Target, an HTH cro/C1-type domain-containing protein: MDWQKLLKEIYASGLTQKEMAKKLGVSQPWVNAVLQGRRGKKVSFDIGMAIKSLHETVKVKKIKQITYE

Starting nanobody: QVQLVESGGGLVQAGGSLRLSCAASRRIDDFSVMAWFRQAPGKEREFVAKIFTAVGVTTYGDSVKGRFTISRDNAEYLVYLQMDSLKPEDTAVYYCAAGYTVDGGNPASEYAYWGQGTQVTVSS

Folding the sequences together gives this model.
Amino acid sequence: MDWQKLLKEIYASGLTQKEMAKKLGVSQPWVNAVLQGRRGKKVSFDIGMAIKSLHETVKVKKIKQITYE
Amino acid sequence: QVQLVESGGGLVQAGGSLRLSCAASRRIDDFSVMAWFRQAPGKEREFVAKIFTAVGVTTYGDSVKGRFTISRDNAEYLVYLQMDSLKPEDTAVYYCAAGYTVDGGNPASEYAYWGQGTQVTVSS
């Protein structure tokens, strides 16, 4: 799993790094470090599940936003 | 000021069920995670279950997997612990906890807010 790619896609959806940290139950410095490539080779099972779930959530919102427009 | 108040504890026979509630003074999505812990006399607090409040992901301690279910209400002020197939080993004070940051472990020290606990006693 490429966690940096997933977080970059979540970030591109318009969430701030602070909002991402809150939703994933991690610190904002951790989010920034993964986005910059300094961390994120491995994540815990719980955090990995949260990242995948948030990523799916932002994909669904993008699809709904496109349909609405 | 965050307040967490547990309810629903009591005495139940082995094999029975109980549902615990945790009422929060704020919307539960103001936190990153909410969790249940338990503590039997003479033991350290033990992780039971947690829920990531934004995405709804749940995880469980090994000793309760398949028997307990954490959930939240639509109003987002309540978190529940449904406890099925109860065993005498489940006898403990159950605590509700809330926090903003976890690192993937489940130590009690990562939770900022705690309720006062509710007693669950499972008789054989």

The site spans two helical stretches of the target, A21 to L24 and D46 to L54, plus loop residues G25 to S27 and S44. Numbering runs sequentially along each chain, without an antibody scheme. All structures and outcomes here are computed predictions, untested by experiment. The starting nanobody, our first working design, has no reliable placement on the target.

## Variant 1

Q: What does V57Y+V102S do in CDR2 and CDR3?

A: It scores below the start. Neither design docks convincingly, so contacts cannot explain the drop.

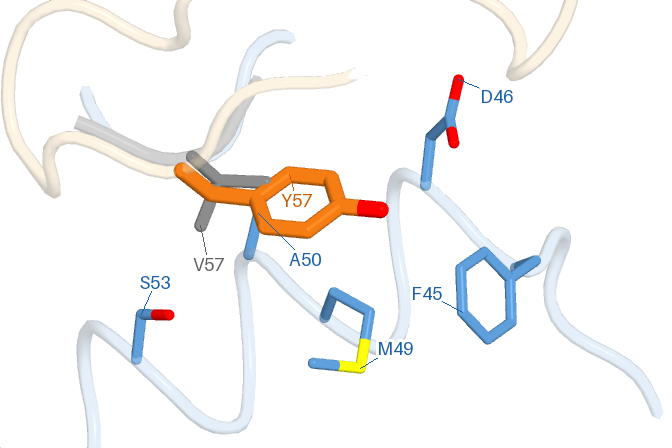
V57Y near target D46, M49 and A50, with the old side chain gray, the new one orange and target residues blue. Only one of the repeated predictions is pictured each time, with dashes for its possible hydrogen bonds; a bond that most other predictions lack is treated as absent in the text.

## Variant 2

Q: How does T59R in CDR2 fare?

A: It is predicted to impair binding. With the placement still uncertain, the reason is unclear.

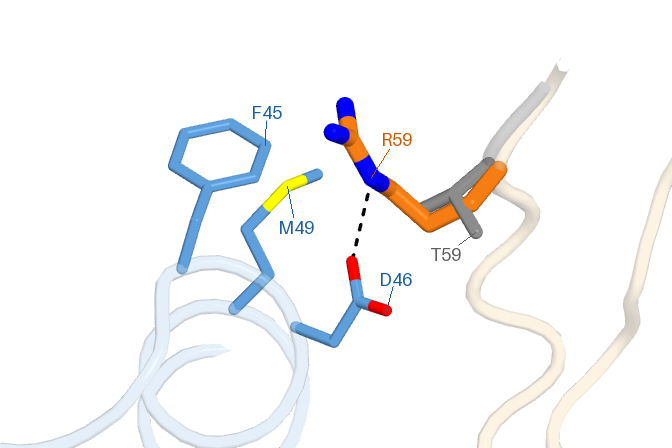
T59R beside target F45, D46 and M49.

## Variant 3

Q: What about T101M+G104Y+N106K in CDR3?

A: These larger side chains are expected to hurt. Again there is no dependable interface to inspect, and the start stays.

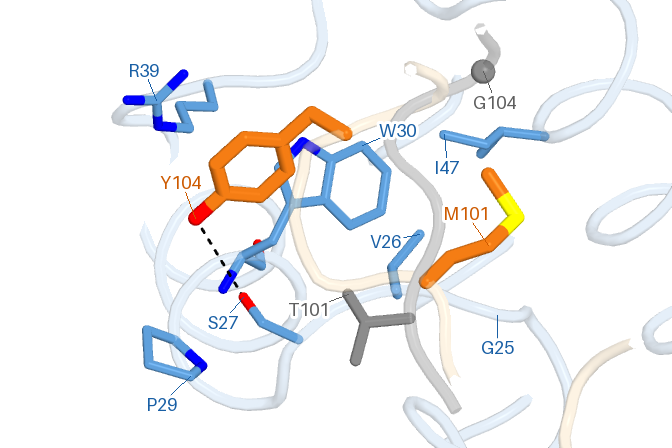
T101M and G104Y near target V26, S27 and W30.

## Variant 4

Q: What happens with A54S+T101N+D103E?

A: It is predicted to boost binding greatly and becomes the working design. An interface now takes shape. In CDR2, S54 adds a hydroxyl, resting against target K23 and hydrogen-bonding to it. In CDR3, N101 meets target V26, while the longer E103 lies against target V26 and W30 and hydrogen-bonds to S27. Polar groups seem to suit this edge of the site, though no single edit can take the credit.

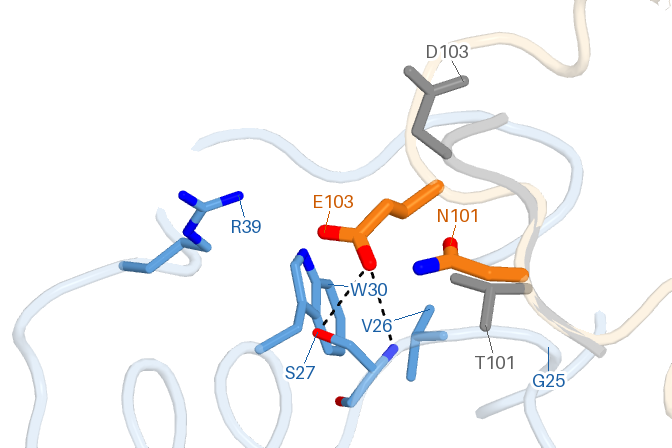
D103E and T101N with target V26, S27 and W30.

## Variant 5

Q: What does F52Y do in CDR2?

A: It is expected to reduce affinity sharply. F52 nestles among target L24, D46, I47 and A50, but with tyrosine the docking becomes uncertain. This mostly hydrophobic patch probably accommodates an extra hydroxyl poorly.

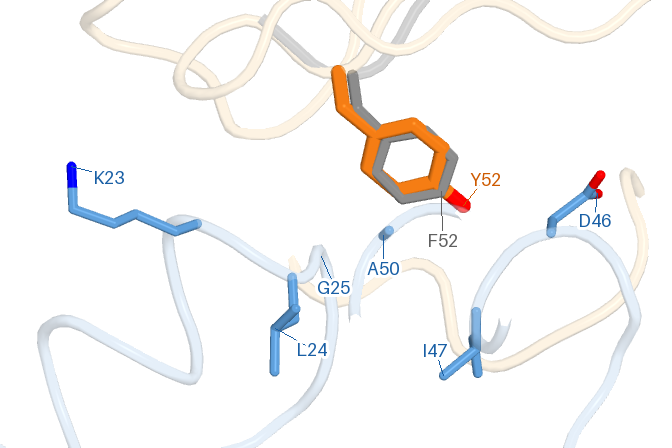
F52Y among target L24, D46, I47 and A50.

## Variant 6

Q: And E103Y in CDR3?

A: It scores far below the working design. E103 touches target V26 and W30 and hydrogen-bonds to S27, whereas tyrosine leaves no trustworthy placement. A bulky ring may be a poor substitute for a flexible, polar side chain here.

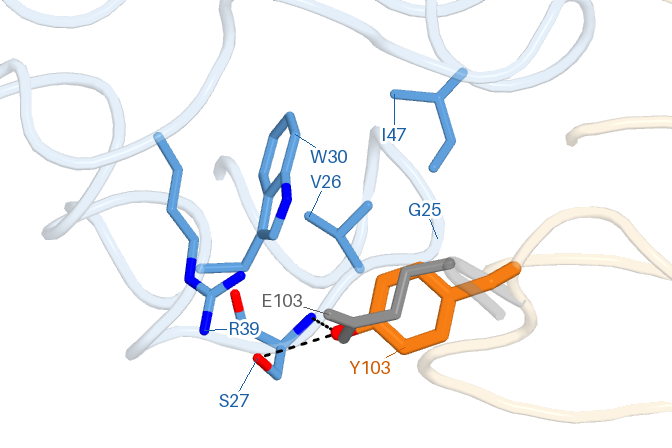
E103Y near target V26, S27 and W30.

## Variant 7

Q: What comes of reversing a CDR3 charge with E110K?

A: The edit is expected to enhance affinity and is carried forward. Neither residue contacts the target consistently. Hydrogen bonds from binder T59 to target D46 and from binder E103 to target S27 actually disappear, so contacts do not explain the gain.

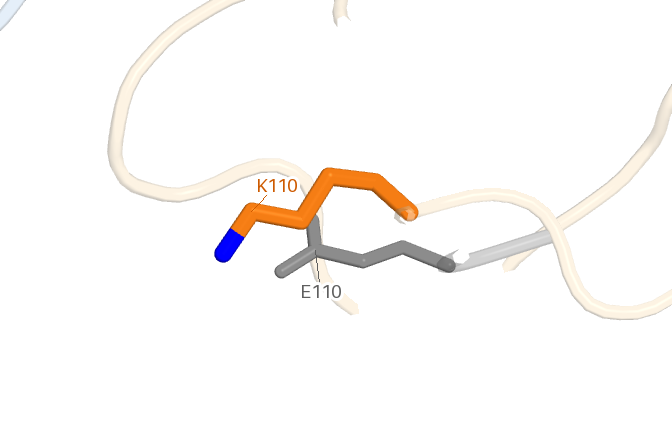
E110K, with no target residue close enough to draw.

## Variant 8

Q: How does S32V+T59R fare across CDR1 and CDR2?

A: It is predicted to diminish binding severely, and the docking loses definition. S32 hydrogen-bonds to the backbone of target K22, which a valine side chain cannot do, and T59 leans on target D46. Since T59R also scored lower alone on the start, either edit could be responsible.

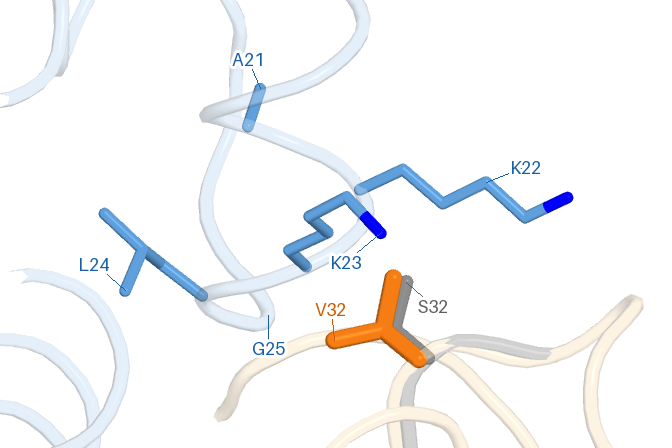
S32V laid onto the earlier design's pose, near target K22 and K23.

## Variant 9

Q: What does V102Y do in CDR3?

A: It is expected to hurt. The backbone hydrogen bond to target G25 survives, but neighboring binder E103 loses touch with target W30. The ring may nudge the loop aside.

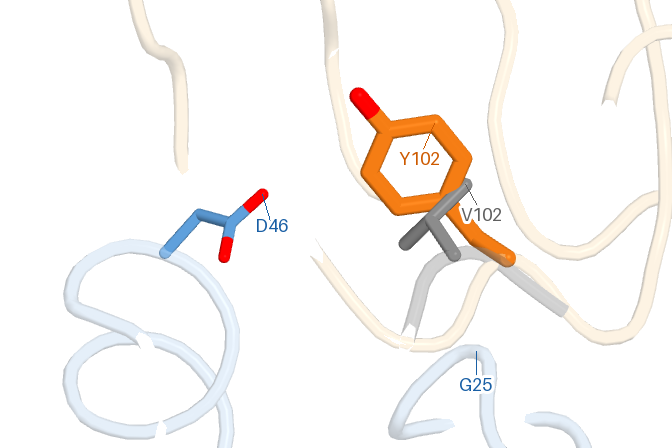
V102Y with target G25 and D46.

## Variant 10

Q: What about S32G+F52M+N101Q, spanning all the CDRs?

A: It scores far below the working design, with no clear binding position. The edits remove the hydroxyl facing target K22, replace the ring against L24, D46 and A50, and lengthen the side chain on V26. Any of these could matter.

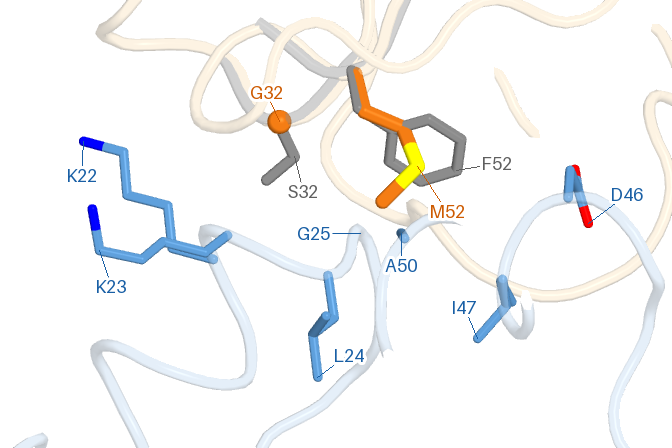
F52M and S32G laid onto the earlier design's pose, near target K22, L24 and A50.

## Variant 11

Q: How does K50Y+F52Y+Y100F turn out?

A: It is predicted to impair binding badly and no longer docks reliably. Tyrosine cannot reproduce K50's salt bridge to target D46, and F52Y was already costly alone. Y100 only grazes target G25 and V26, and its edit cannot be judged separately.

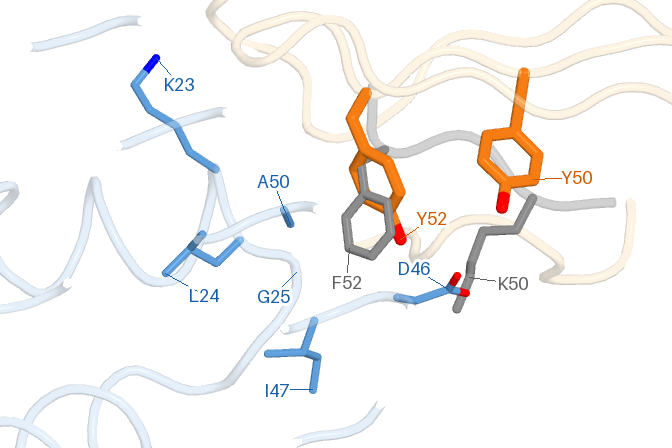
F52Y and K50Y near target L24, D46 and I47.

## Variant 12

Q: What if CDR2 keeps its charge, with K50R?

A: The edit is expected to reduce affinity. Arginine retains the salt bridge to target D46 but loses lysine's close packing there. Binder T59 regains its hydrogen bond to D46, while binder E103 loses a salt bridge with target R39. Shape apparently matters alongside charge.

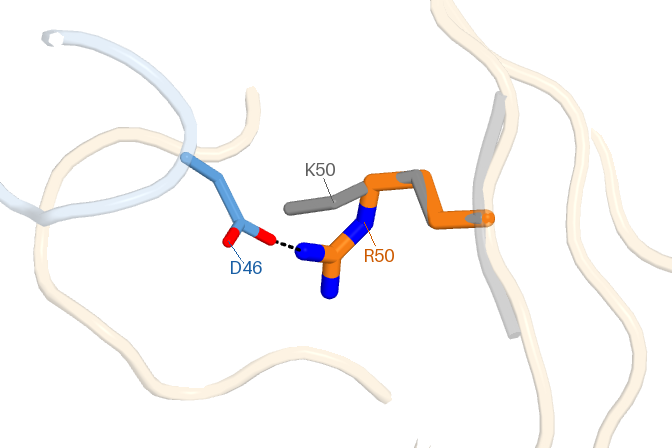
K50R beside target D46.

## Variant 13

Q: What does V102I do in CDR3?

A: Predicted binding is essentially unchanged, so the working design stays. Isoleucine keeps the backbone hydrogen bond to target G25 and reaches I47, a hydrophobic contact with no evident payoff.

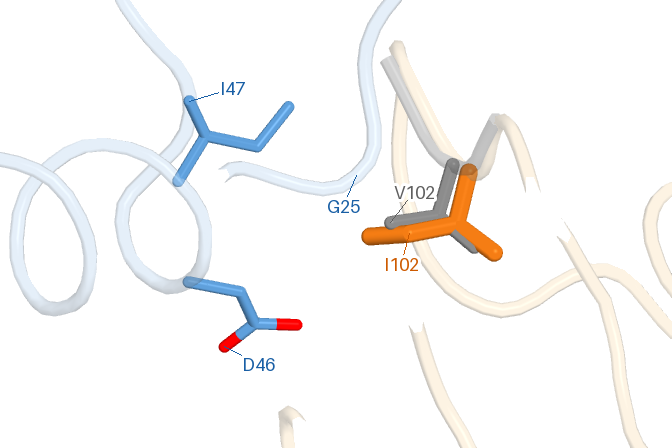
V102I with target G25, D46 and I47.

## Variant 14

Q: How about P107A, further along CDR3?

A: It is predicted to improve binding and joins the working design. Neither residue has a lasting target contact, but the loop's contacts shift. Binder N101 now meets target S27, and binder E103 trades target W30 and R39 for a backbone hydrogen bond with G25. Removing proline's constraint may let the loop settle differently.

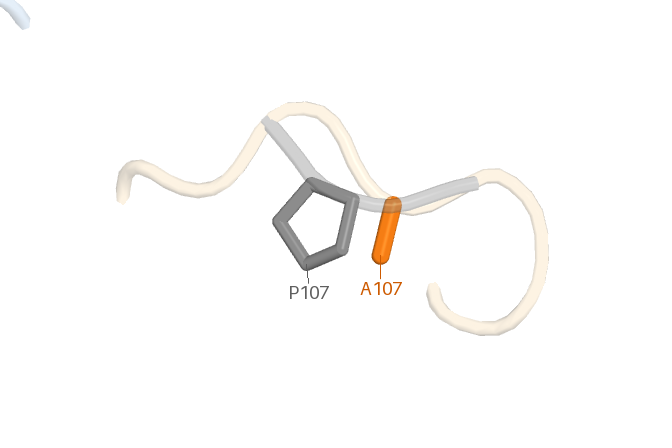
P107A, with no target residue near enough to show.

## Variant 15

Q: What happens with S54R+T59K in CDR2?

A: It is expected to hurt considerably, leaving the placement unresolved. S54 hydrogen-bonds to target K23, where arginine could bring crowding and charge repulsion. T59K also alters a contact with target D46, so the cause is not isolated.

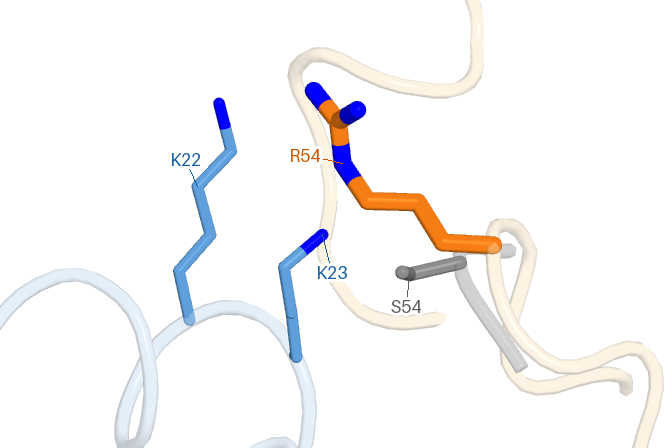
S54R laid onto the earlier design's pose, beside target K22 and K23.

## Variant 16

Q: What does D30G do in CDR1?

A: It scores far below the working design. Both residues merely brush target K22, yet binder V55 loses its backbone hydrogen bond to target S53. Glycine may loosen CDR1, though local contacts hardly explain such a drop.

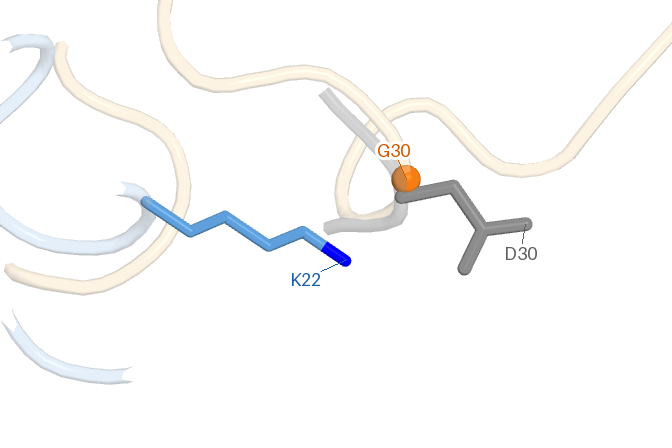
D30G beside target K22.

## Variant 17

Q: And D30W+K50H+V55L?

A: A large loss of affinity is predicted, with no credible docking. The edits put a large ring near target K22, remove the lysine paired with D46, and enlarge the side chain against A50 and L54. Their effects cannot be separated.

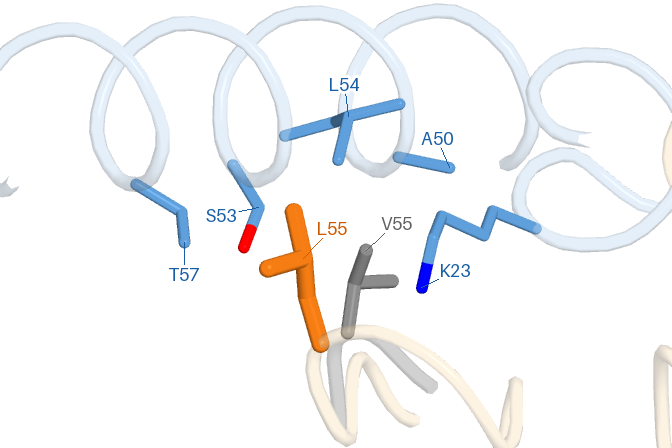
V55L laid onto the earlier design's pose, near target A50, S53 and L54.

## Variant 18

Q: What comes of D29N+V102I in CDR1 and CDR3?

A: The pair is expected to help and is kept. Both positions retain their backbone hydrogen bonds, 29 to target K22 and 102 to G25, while binder G105 gains one to target D46. V102I was neutral earlier, which hints at D29N, but the background has since changed and D29N is never tested alone.

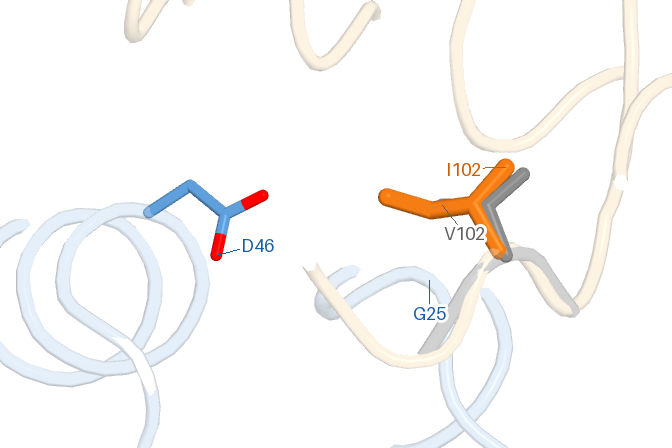
V102I with target G25 and D46.

## What the target wants

The best design carries D29N+A54S+T101N+V102I+D103E+P107A+E110K. It scores far above the start, with a confidently modelled interface.

Final sequence: QVQLVESGGGLVQAGGSLRLSCAASRRINDFSVMAWFRQAPGKEREFVAKIFTSVGVTTYGDSVKGRFTISRDNAEYLVYLQMDSLKPEDTAVYYCAAGYNIEGGNAASKYAYWGQGTQVTVSS

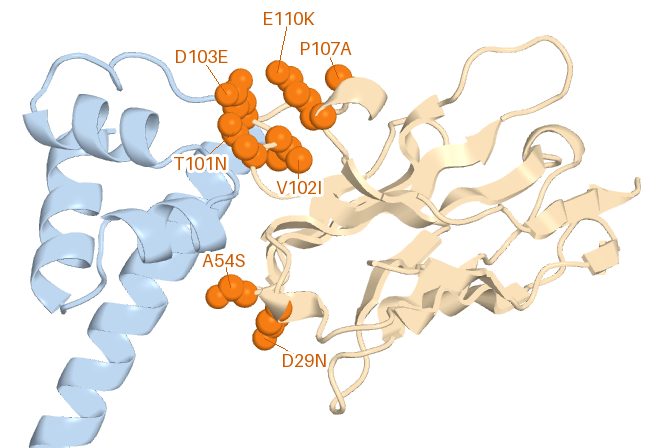
The final complex, with the target pale blue, the binder pale orange and side chains that differ from the start as orange spheres.

The predictions favor a hydrophobic CDR2 core: F52 against target L24, I47 and A50, V55 against A50 and L54, and V57 against M49. Beside it, they favor lysine at binder position 50, paired with target D46.

The rim is polar. The binder's small S32 and S54 hydrogen-bond to target K22 and K23 respectively, and N101 to the S27 backbone. Binder backbone does much of the rest: N29 to target K22, V55 to S53, I102 and E103 to G25, and G105 to D46. Position 102 accepts valine or isoleucine, while A107 and K110 are favored without steady contacts of their own.

In the binder, the predictions argue against tyrosine at 52, 102 or 103, arginine at 50 or 59, and glycine at 30.